User: What is the target, and where does the binder sit?

Expert: It is a BLUF domain-containing protein from Erythrobacter, a member of a family of blue-light sensors. The site spans a helix and nearby strands and loops. Every structure and binding outcome here comes from prediction, and none is measured.

User: Here is the target sequence: MAFTNPVMLQVIYSSKAASQIGPGDVFRIIQQSARNNGKAGLTGFLIYQNGRFFQVLEGEKPPIDDVMRRVERDPRHSAITIISRREIDERAFPAWRMKRLCTQEVPGPLREIAPELEMAPPPIRSAATRFLAALQD

And the starting minibinder, the current lead for now: MTKKDAEDIKKAVLEAIKENKKEGDEEPPKDSFKWAYPILKSYEKENPGYSEEVKKIIKELEEALQ

Structure prediction before any mutation:
Amino acid sequence: MAFTNPVMLQVIYSSKAASQIGPGDVFRIIQQSARNNGKAGLTGFLIYQNGRFFQVLEGEKPPIDDVMRRVERDPRHSAITIISRREIDERAFPAWRMKRLCTQEVPGPLREIAPELEMAPPPIRSAATRFLAALQD
Amino acid sequence: MTKKDAEDIKKAVLEAIKENKKEGDEEPPKDSFKWAYPILKSYEKENPGYSEEVKKIIKELEEALQ
Repeated sequence: MAFTNPVMLQVIYSSKAASQIGPGDVFRIIQQSARNNGKAGLTGFLIYQNGRFFQVLEGEKPPIDDVMRRVERDPRHSAITIISRREIDERAFPAWRMKRLCTQEVPGPLREIAPELEMAPPPIRSAATRFLAALQD
Repeated sequence: MTKKDAEDIKKAVLEAIKENKKEGDEEPPKDSFKWAYPILKSYEKENPGYSEEVKKIIKELEEALQ
């Protein structure tokens, strides 16, 4: 039995939309993921750009493990990369029950793409910035 | 993008709006799907022949989020 506060984790991962899915499937993935993760009590956000997903998840270990298992088994996702997984004392985004930050436009700096992240902790801002820069191919 | 793809994206957006209304979403309805606009604009830009269909979808989304 956990005898104090539950362990709270923060996971940052990226993935690619499978090449066979169409724009309707992209919408379904984003909507279903955000709603399911929010109902599981997770906080954080999701970015989709140019066929790739970037997600930050915060919450208790069992729901996070369930989400990661689902993503790994989902044929609509590929090339899953765990950028960071660590224990945290408190949520960085307690008010974001999985905020959806989607962009398909020209790549740009984080402040133009997701201005809501200007106040995010530096490690998360850095990871998101690197993710957006990698989409310049 | 084919005509089938355009119809499927419209269907997916409308399904998502309907699900949010059924769930009693805590977020204001007008903010719930603003994240979808960049995706729709990207498809419109890549597929000019479907520009009117994408505009219609955006209009339907805006009306549904009132």

Take the binder substitutions Ala16→Arg, Leu40→Ala and Ser42→Gly. Ala16 rests on target Gln31, Ser42 on target Gln104, and Leu40 has no stable contact. Does binding drop?

Expert: Yes, predicted binding drops sharply, and no reliable pose emerges. Arg16 may be repelled by target Arg35, while the other changes could destabilize the binder's second helix.

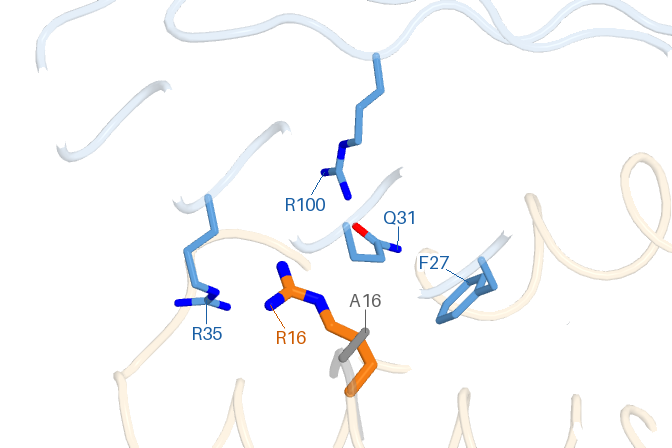
Ala16→Arg near target Phe27, Gln31, Arg35 and Arg100, with the old side chain gray, the new one orange and target residues blue. Throughout, dashed lines are the polar contacts of just the one model drawn; the text follows the consensus of the predictions, so the two can differ.

User: In the first helix, Asp5 touches target Pro23, and Asp8 forms a salt bridge with target Arg28, close to the like-charged target Asp25. What happens with Asp5→Gln and Asp8→Trp?

Expert: Binding likely falls a long way, and the binder's placement becomes uncertain. Tryptophan cannot make that salt bridge and adds much bulk, a plausible cause.

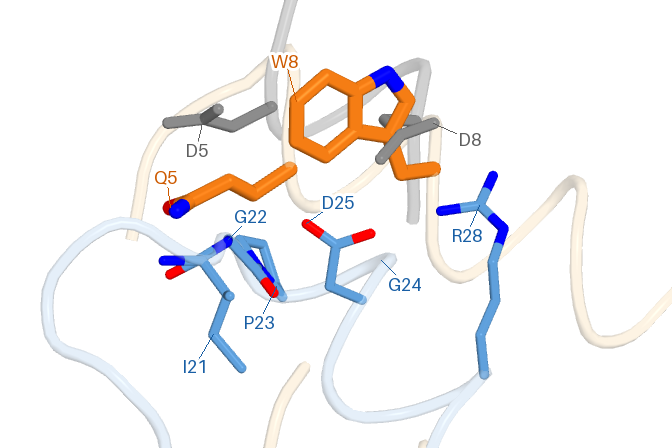
Asp8→Trp and Asp5→Gln overlaid on the earlier pose, near target Pro23, Asp25 and Arg28.

User: Ala12 nestles against target Gly24, Phe27 and Arg28, Glu23 pairs with target Arg35 and Lys39, and Phe33 grazes target Gln31. Is the Ala12→Asp, Glu23→Tyr, Phe33→Asn mutant worse than the current lead?

Expert: Yes, it is predicted to be far worse, with no dependable pose. Crowding a charge into alanine's snug spot could be responsible, as could losing Glu23's salt bridges.

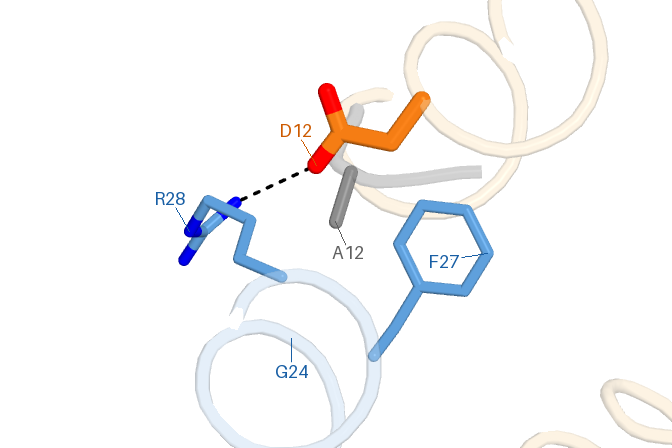
Ala12→Asp beside target Gly24, Phe27 and Arg28.

User: Tell me whether Asp8→Glu and Lys41→Ala affect binding. Asp8 pairs with target Arg28, while Lys41 has no lasting contact.

Expert: They seem to: predicted binding weakens greatly and the pose is unresolved. Glutamate keeps the charge, so aspartate's shorter reach may matter, though Lys41 could also play an indirect role.

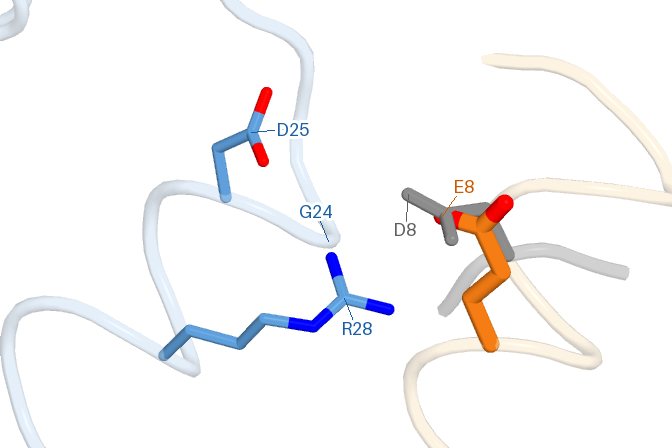
Asp8→Glu near target Gly24, Asp25 and Arg28.

User: Rate Asp5→Asn with Ser42→Asn: helpful, harmful or neutral? The originals touch target Pro23 and Gln104, respectively.

Expert: Neutral in the predictions, so the current lead stays. Asn5 still touches Pro23, Asn42 only brushes target Tyr48 and Asn50, and binder Ile39 picks up target Pro23 and Val26. Position 5 apparently can do without a charge.

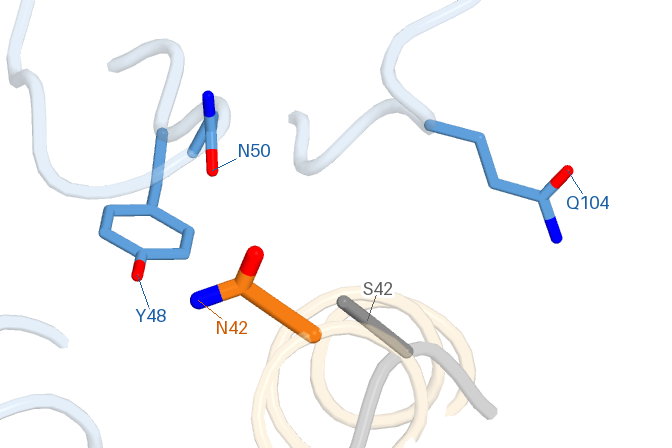
Ser42→Asn near target Tyr48, Asn50 and Gln104.

User: Asn20 hydrogen-bonds to target Gln31 and Arg35, the loop's Glu26 has no stable contact, and Ser32 skims target Arg100. Is it correct that Asn20→Gln, Glu26→Asp and Ser32→Ile together outperform the current lead?

Expert: No, predicted performance is on par. Gln20 loses the hydrogen bonds, while Ile32 lies against target Phe27, Ile30 and Arg100, and binder Asp31 bonds to Arg100's backbone. Gains and losses may cancel.

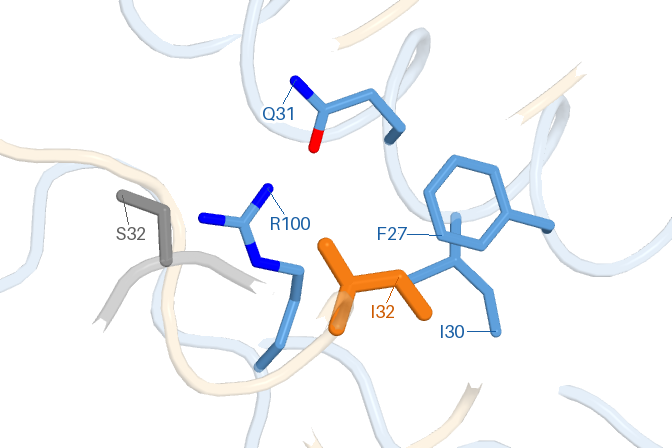
Ser32→Ile near target Phe27, Ile30 and Arg100, with the old binder overlaid on the new pose.

User: Binder Asp25 pairs with target Arg35, Ile39 sits on target Tyr48 and Cys102, and Ser42 meets target Gln104. Does binding drop with Asp25→Glu, Ile39→Leu and Ser42→Lys?

Expert: No, it is expected to hold steady. Glu25 and Lys42 find no lasting partner, and Leu39 only grazes target Val26 and Tyr48, suggesting the original contacts are dispensable here.

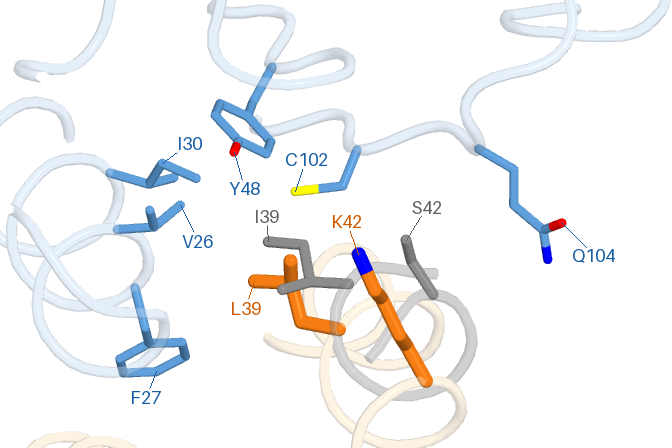
Ile39→Leu and Ser42→Lys near target Val26, Tyr48, Cys102 and Gln104.

User: Asp5 and Ile9 both lean on target Pro23. What happens with Asp5→Glu and Ile9→Val?

Expert: Predicted binding stays put. Both new residues still reach Pro23, which probably explains why little changes.

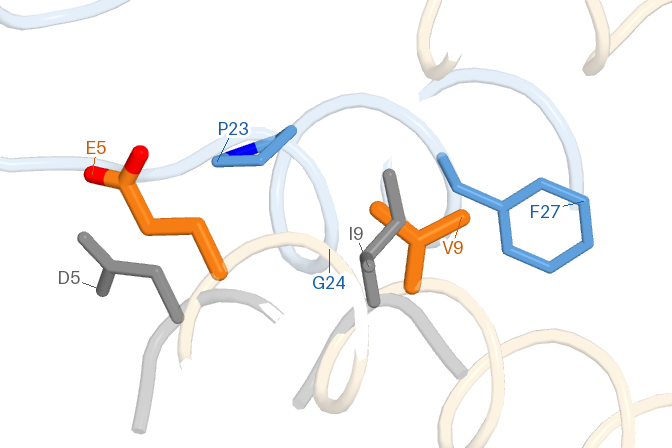
Ile9→Val and Asp5→Glu near target Pro23, Gly24 and Phe27.

User: Is the Glu27→Arg, Ala36→Arg, Ser42→Arg mutant worse than the current lead? Glu27 has no regular partner, Ala36 lies against target Phe27, and Ser42 against target Gln104.

Expert: Yes, far worse by prediction, with no credible pose. Arg36 may not fit against the ring, and the added positive charge probably suits this arginine-rich site poorly.

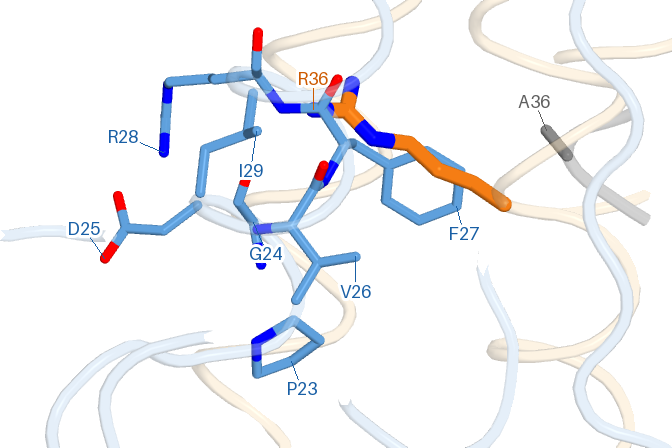
Ala36→Arg overlaid on the earlier pose, near target Pro23, Val26 and Phe27.

User: Tell me whether Ala12→Ser, Glu23→Asp and Ile39→Glu affect binding. Ala12 touches target Gly24, Phe27 and Arg28, Glu23 pairs with target Arg35 and Lys39, and Ile39 covers target Tyr48 and Cys102.

Expert: They seem to: modelled binding weakens severely, leaving the pose in doubt. Positions 12 and 39 may need nonpolar side chains, and Asp23 may fall short of its partners, but these effects can't be separated.

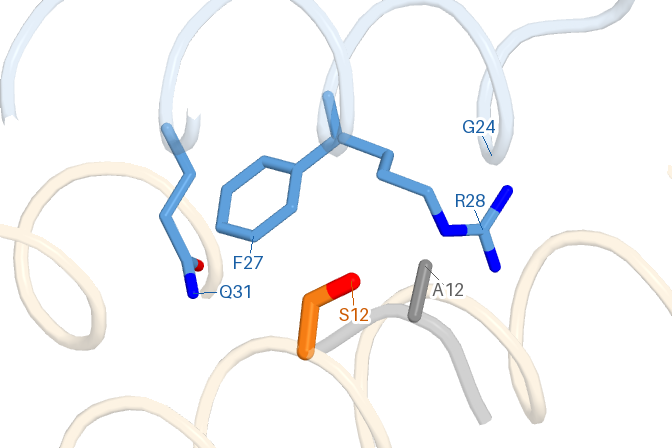
Ala12→Ser beside target Gly24, Phe27, Arg28 and Gln31.

User: Rate Ala12→Tyr with Ala36→Pro. Both alanines touch target Phe27, and Ala12 also meets target Gly24 and Arg28.

Expert: The pair hurts predicted binding, and no trustworthy pose appears. Tyrosine is probably too large for the space, and proline may distort the second helix.

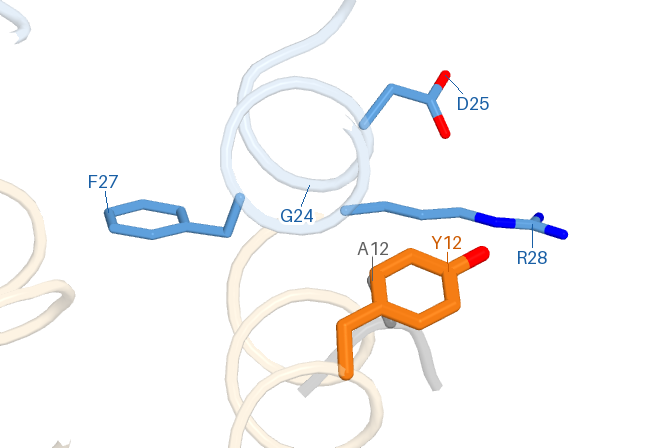
Ala12→Tyr near target Gly24, Phe27 and Arg28.

User: Ile9 touches target Pro23, and the loop's Pro28 has no stable contact. Is it correct that Ile9→Leu with Pro28→Glu outperforms the current lead?

Expert: Correct, it is predicted to bind better and becomes the current lead. Leu9 spreads across target Pro23, Gly24 and Phe27, while Glu28 brushes target Arg100. Binder Ser32 gains Phe27, and binder Trp35 trades target Ile30 for Pro23. Leucine, branching farther from the backbone, may cover this nonpolar patch better, though Glu28 could contribute.

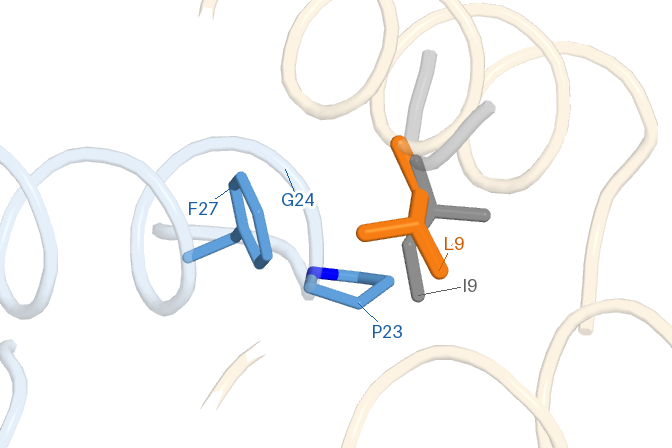
Ile9→Leu beside target Pro23, Gly24 and Phe27.

User: Ala16 now touches target Phe27 and Gln31. Asp31 rests on target Arg100 near the like-charged target Glu116, and Lys56, in the third helix, has no steady partner. Does binding drop with Ala16→Tyr, Asp31→Gly and Lys56→Tyr?

Expert: No, predicted binding climbs, making this the current lead. Tyr16 keeps alanine's partners, Gly31 skims target Arg100 and Cys102, and Tyr56 makes no stable contact. The binder's loop also engages: its Gly24 backbone bonds to target Arg35, Glu26 pairs with target Arg97, and Glu27 bonds to Arg97's backbone. The larger ring, relief of repulsion and these loop contacts could all help.

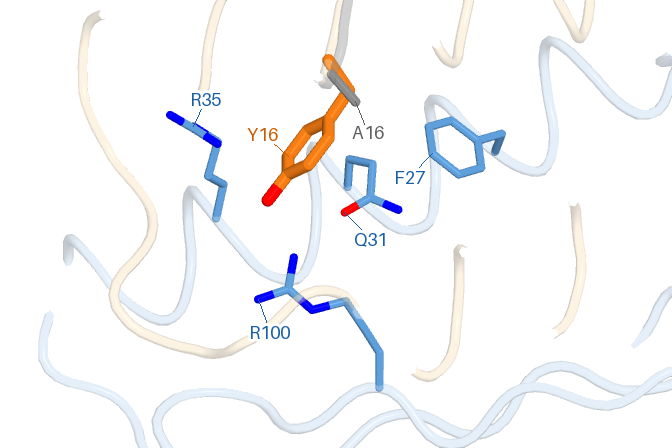
Ala16→Tyr near target Phe27, Gln31, Arg35 and Arg100.

User: What happens with Asp8→Asn and Leu9→Val? Asp8 pairs with target Arg28, and Leu9 covers target Pro23, Gly24 and Phe27.

Expert: Binding likely plunges, with no convincing pose. Valine was tolerated in place of isoleucine and every Asp8 mutant has fared badly, so suspicion falls on Asn8. Giving up leucine's reach may add to the loss.

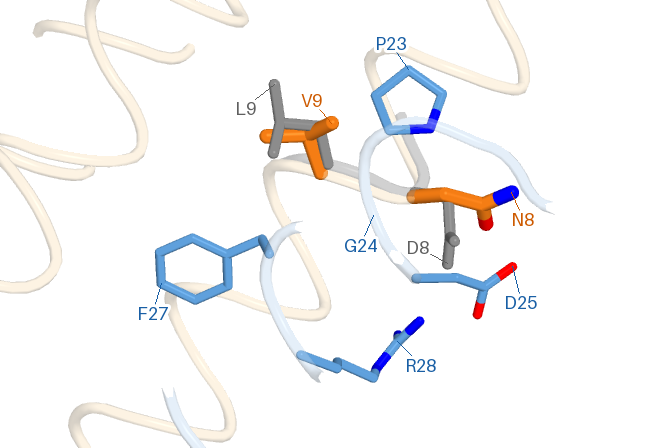
Leu9→Val and Asp8→Asn near target Pro23, Phe27 and Arg28.

User: Asp5 touches target Pro23, and Glu19, in the first helix, grazes target Arg35. Is the Asp5→Glu, Glu19→Pro mutant worse than the current lead?

Expert: Yes, it is predicted to be worse. Glu5 keeps Pro23, but Pro19 has no lasting contact, and binder Glu23's salt bridges and binder Gly24's backbone bond disappear. Since Glu5 was tolerated before, proline probably disturbs the helix leading into the loop.

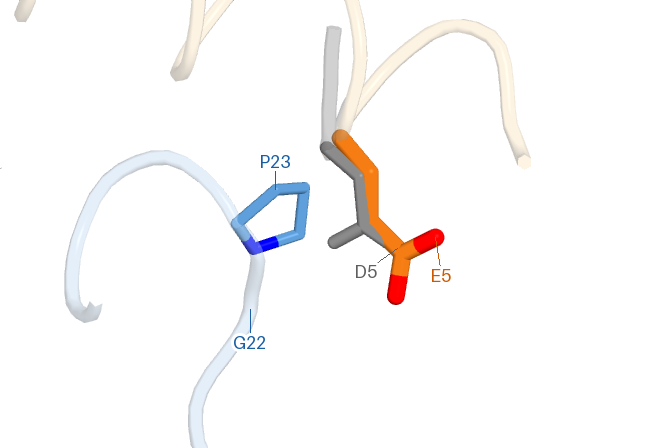
Asp5→Glu beside target Gly22 and Pro23.

User: Tell me whether Glu15→Met and Phe33→Tyr affect binding. Glu15 forms a salt bridge with target Arg28, and Phe33 now lies against target Phe27.

Expert: They seem to: predicted binding improves, and this becomes the current lead. Met15 has no stable contact and Tyr33 stays on Phe27, so the contacts don't explain the gain. That salt bridge is apparently expendable.

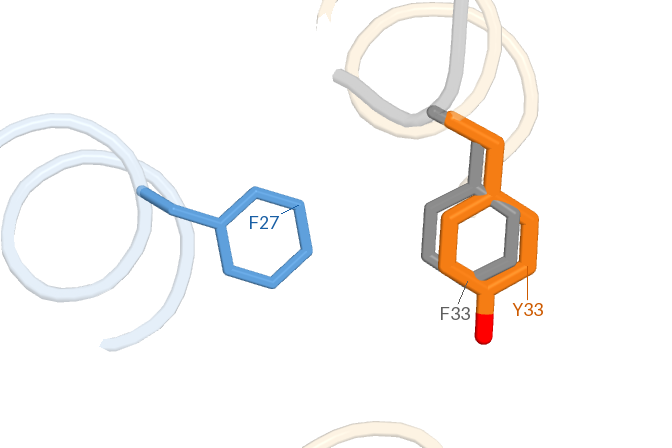
Phe33→Tyr beside target Phe27.

User: Rate Pro29→Ala with Ser32→Leu. The loop's Pro29 has no regular partner, while Ser32 touches target Phe27 and now hydrogen-bonds to target Gln31.

Expert: They hurt predicted binding badly. Leu32 keeps Phe27 but loses the hydrogen bond. Binder Glu28 gains a salt bridge with target Arg100, but Glu23 loses target Lys39, Ala12 loses target Gly24, and the loop's backbone bond to target Arg35 goes. Isoleucine was tolerated at 32 before that hydrogen bond formed, so the bond may matter now, or Pro29 may brace the loop.

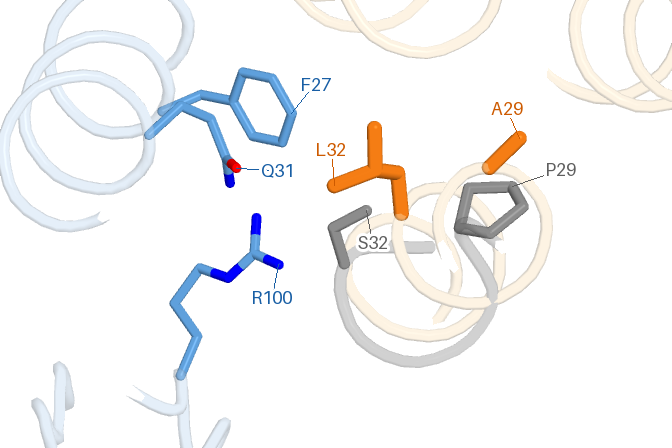
Ser32→Leu and Pro29→Ala near target Phe27, Gln31 and Arg100, with the old binder overlaid on the new pose.

User: Which design is best overall?

Expert: The one carrying Ile9→Leu, Glu15→Met, Ala16→Tyr, Pro28→Glu, Asp31→Gly, Phe33→Tyr and Lys56→Tyr. It has a confidently modelled interface and is predicted to bind far better than the start.

Its sequence is: MTKKDAEDLKKAVLMYIKENKKEGDEEEPKGSYKWAYPILKSYEKENPGYSEEVKYIIKELEEALQ

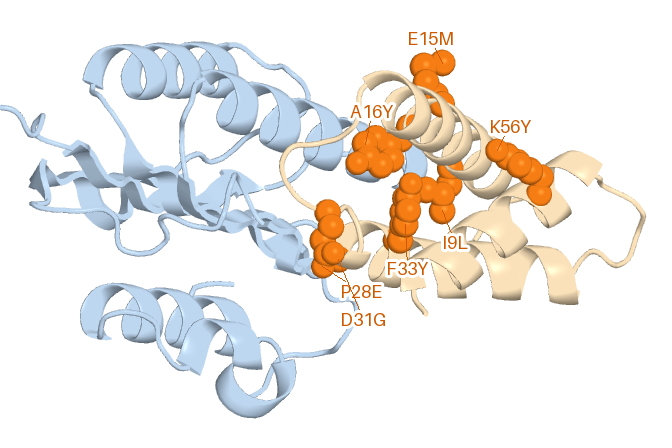
The final complex, with the target pale blue, the binder pale orange and side chains that differ from the start as orange spheres.

User: So what does this target want from a binder?

Expert: The predictions favor a nonpolar cradle for target Phe27 and the nearby Pro23 and Gly24. The binder builds it from Leu9, Val13, the small Ala12 and Ala36, and the aromatic Tyr16, Tyr33 and Trp35, with Trp35 also reaching target Tyr48 and Cys102.

Around that core, they favor acids facing the target's basic residues: binder Asp8 for Arg28, Glu23 for Arg35 and Lys39, and loop residues Asp25, Glu26 and Glu27 for Arg35, Arg97, Lys99 and Arg100. Binder Ser32 adds a hydrogen bond to target Gln31, while positions 5 and 42 accept some variation.

Because the substitutions come in groups, individual blame is tentative. Still, the predictions argue against replacing Asp8, Glu23 or Pro29, putting larger or polar residues at 12 or 36, placing a charge at 39, inserting proline into the helices, and adding arginines opposite this already positive surface.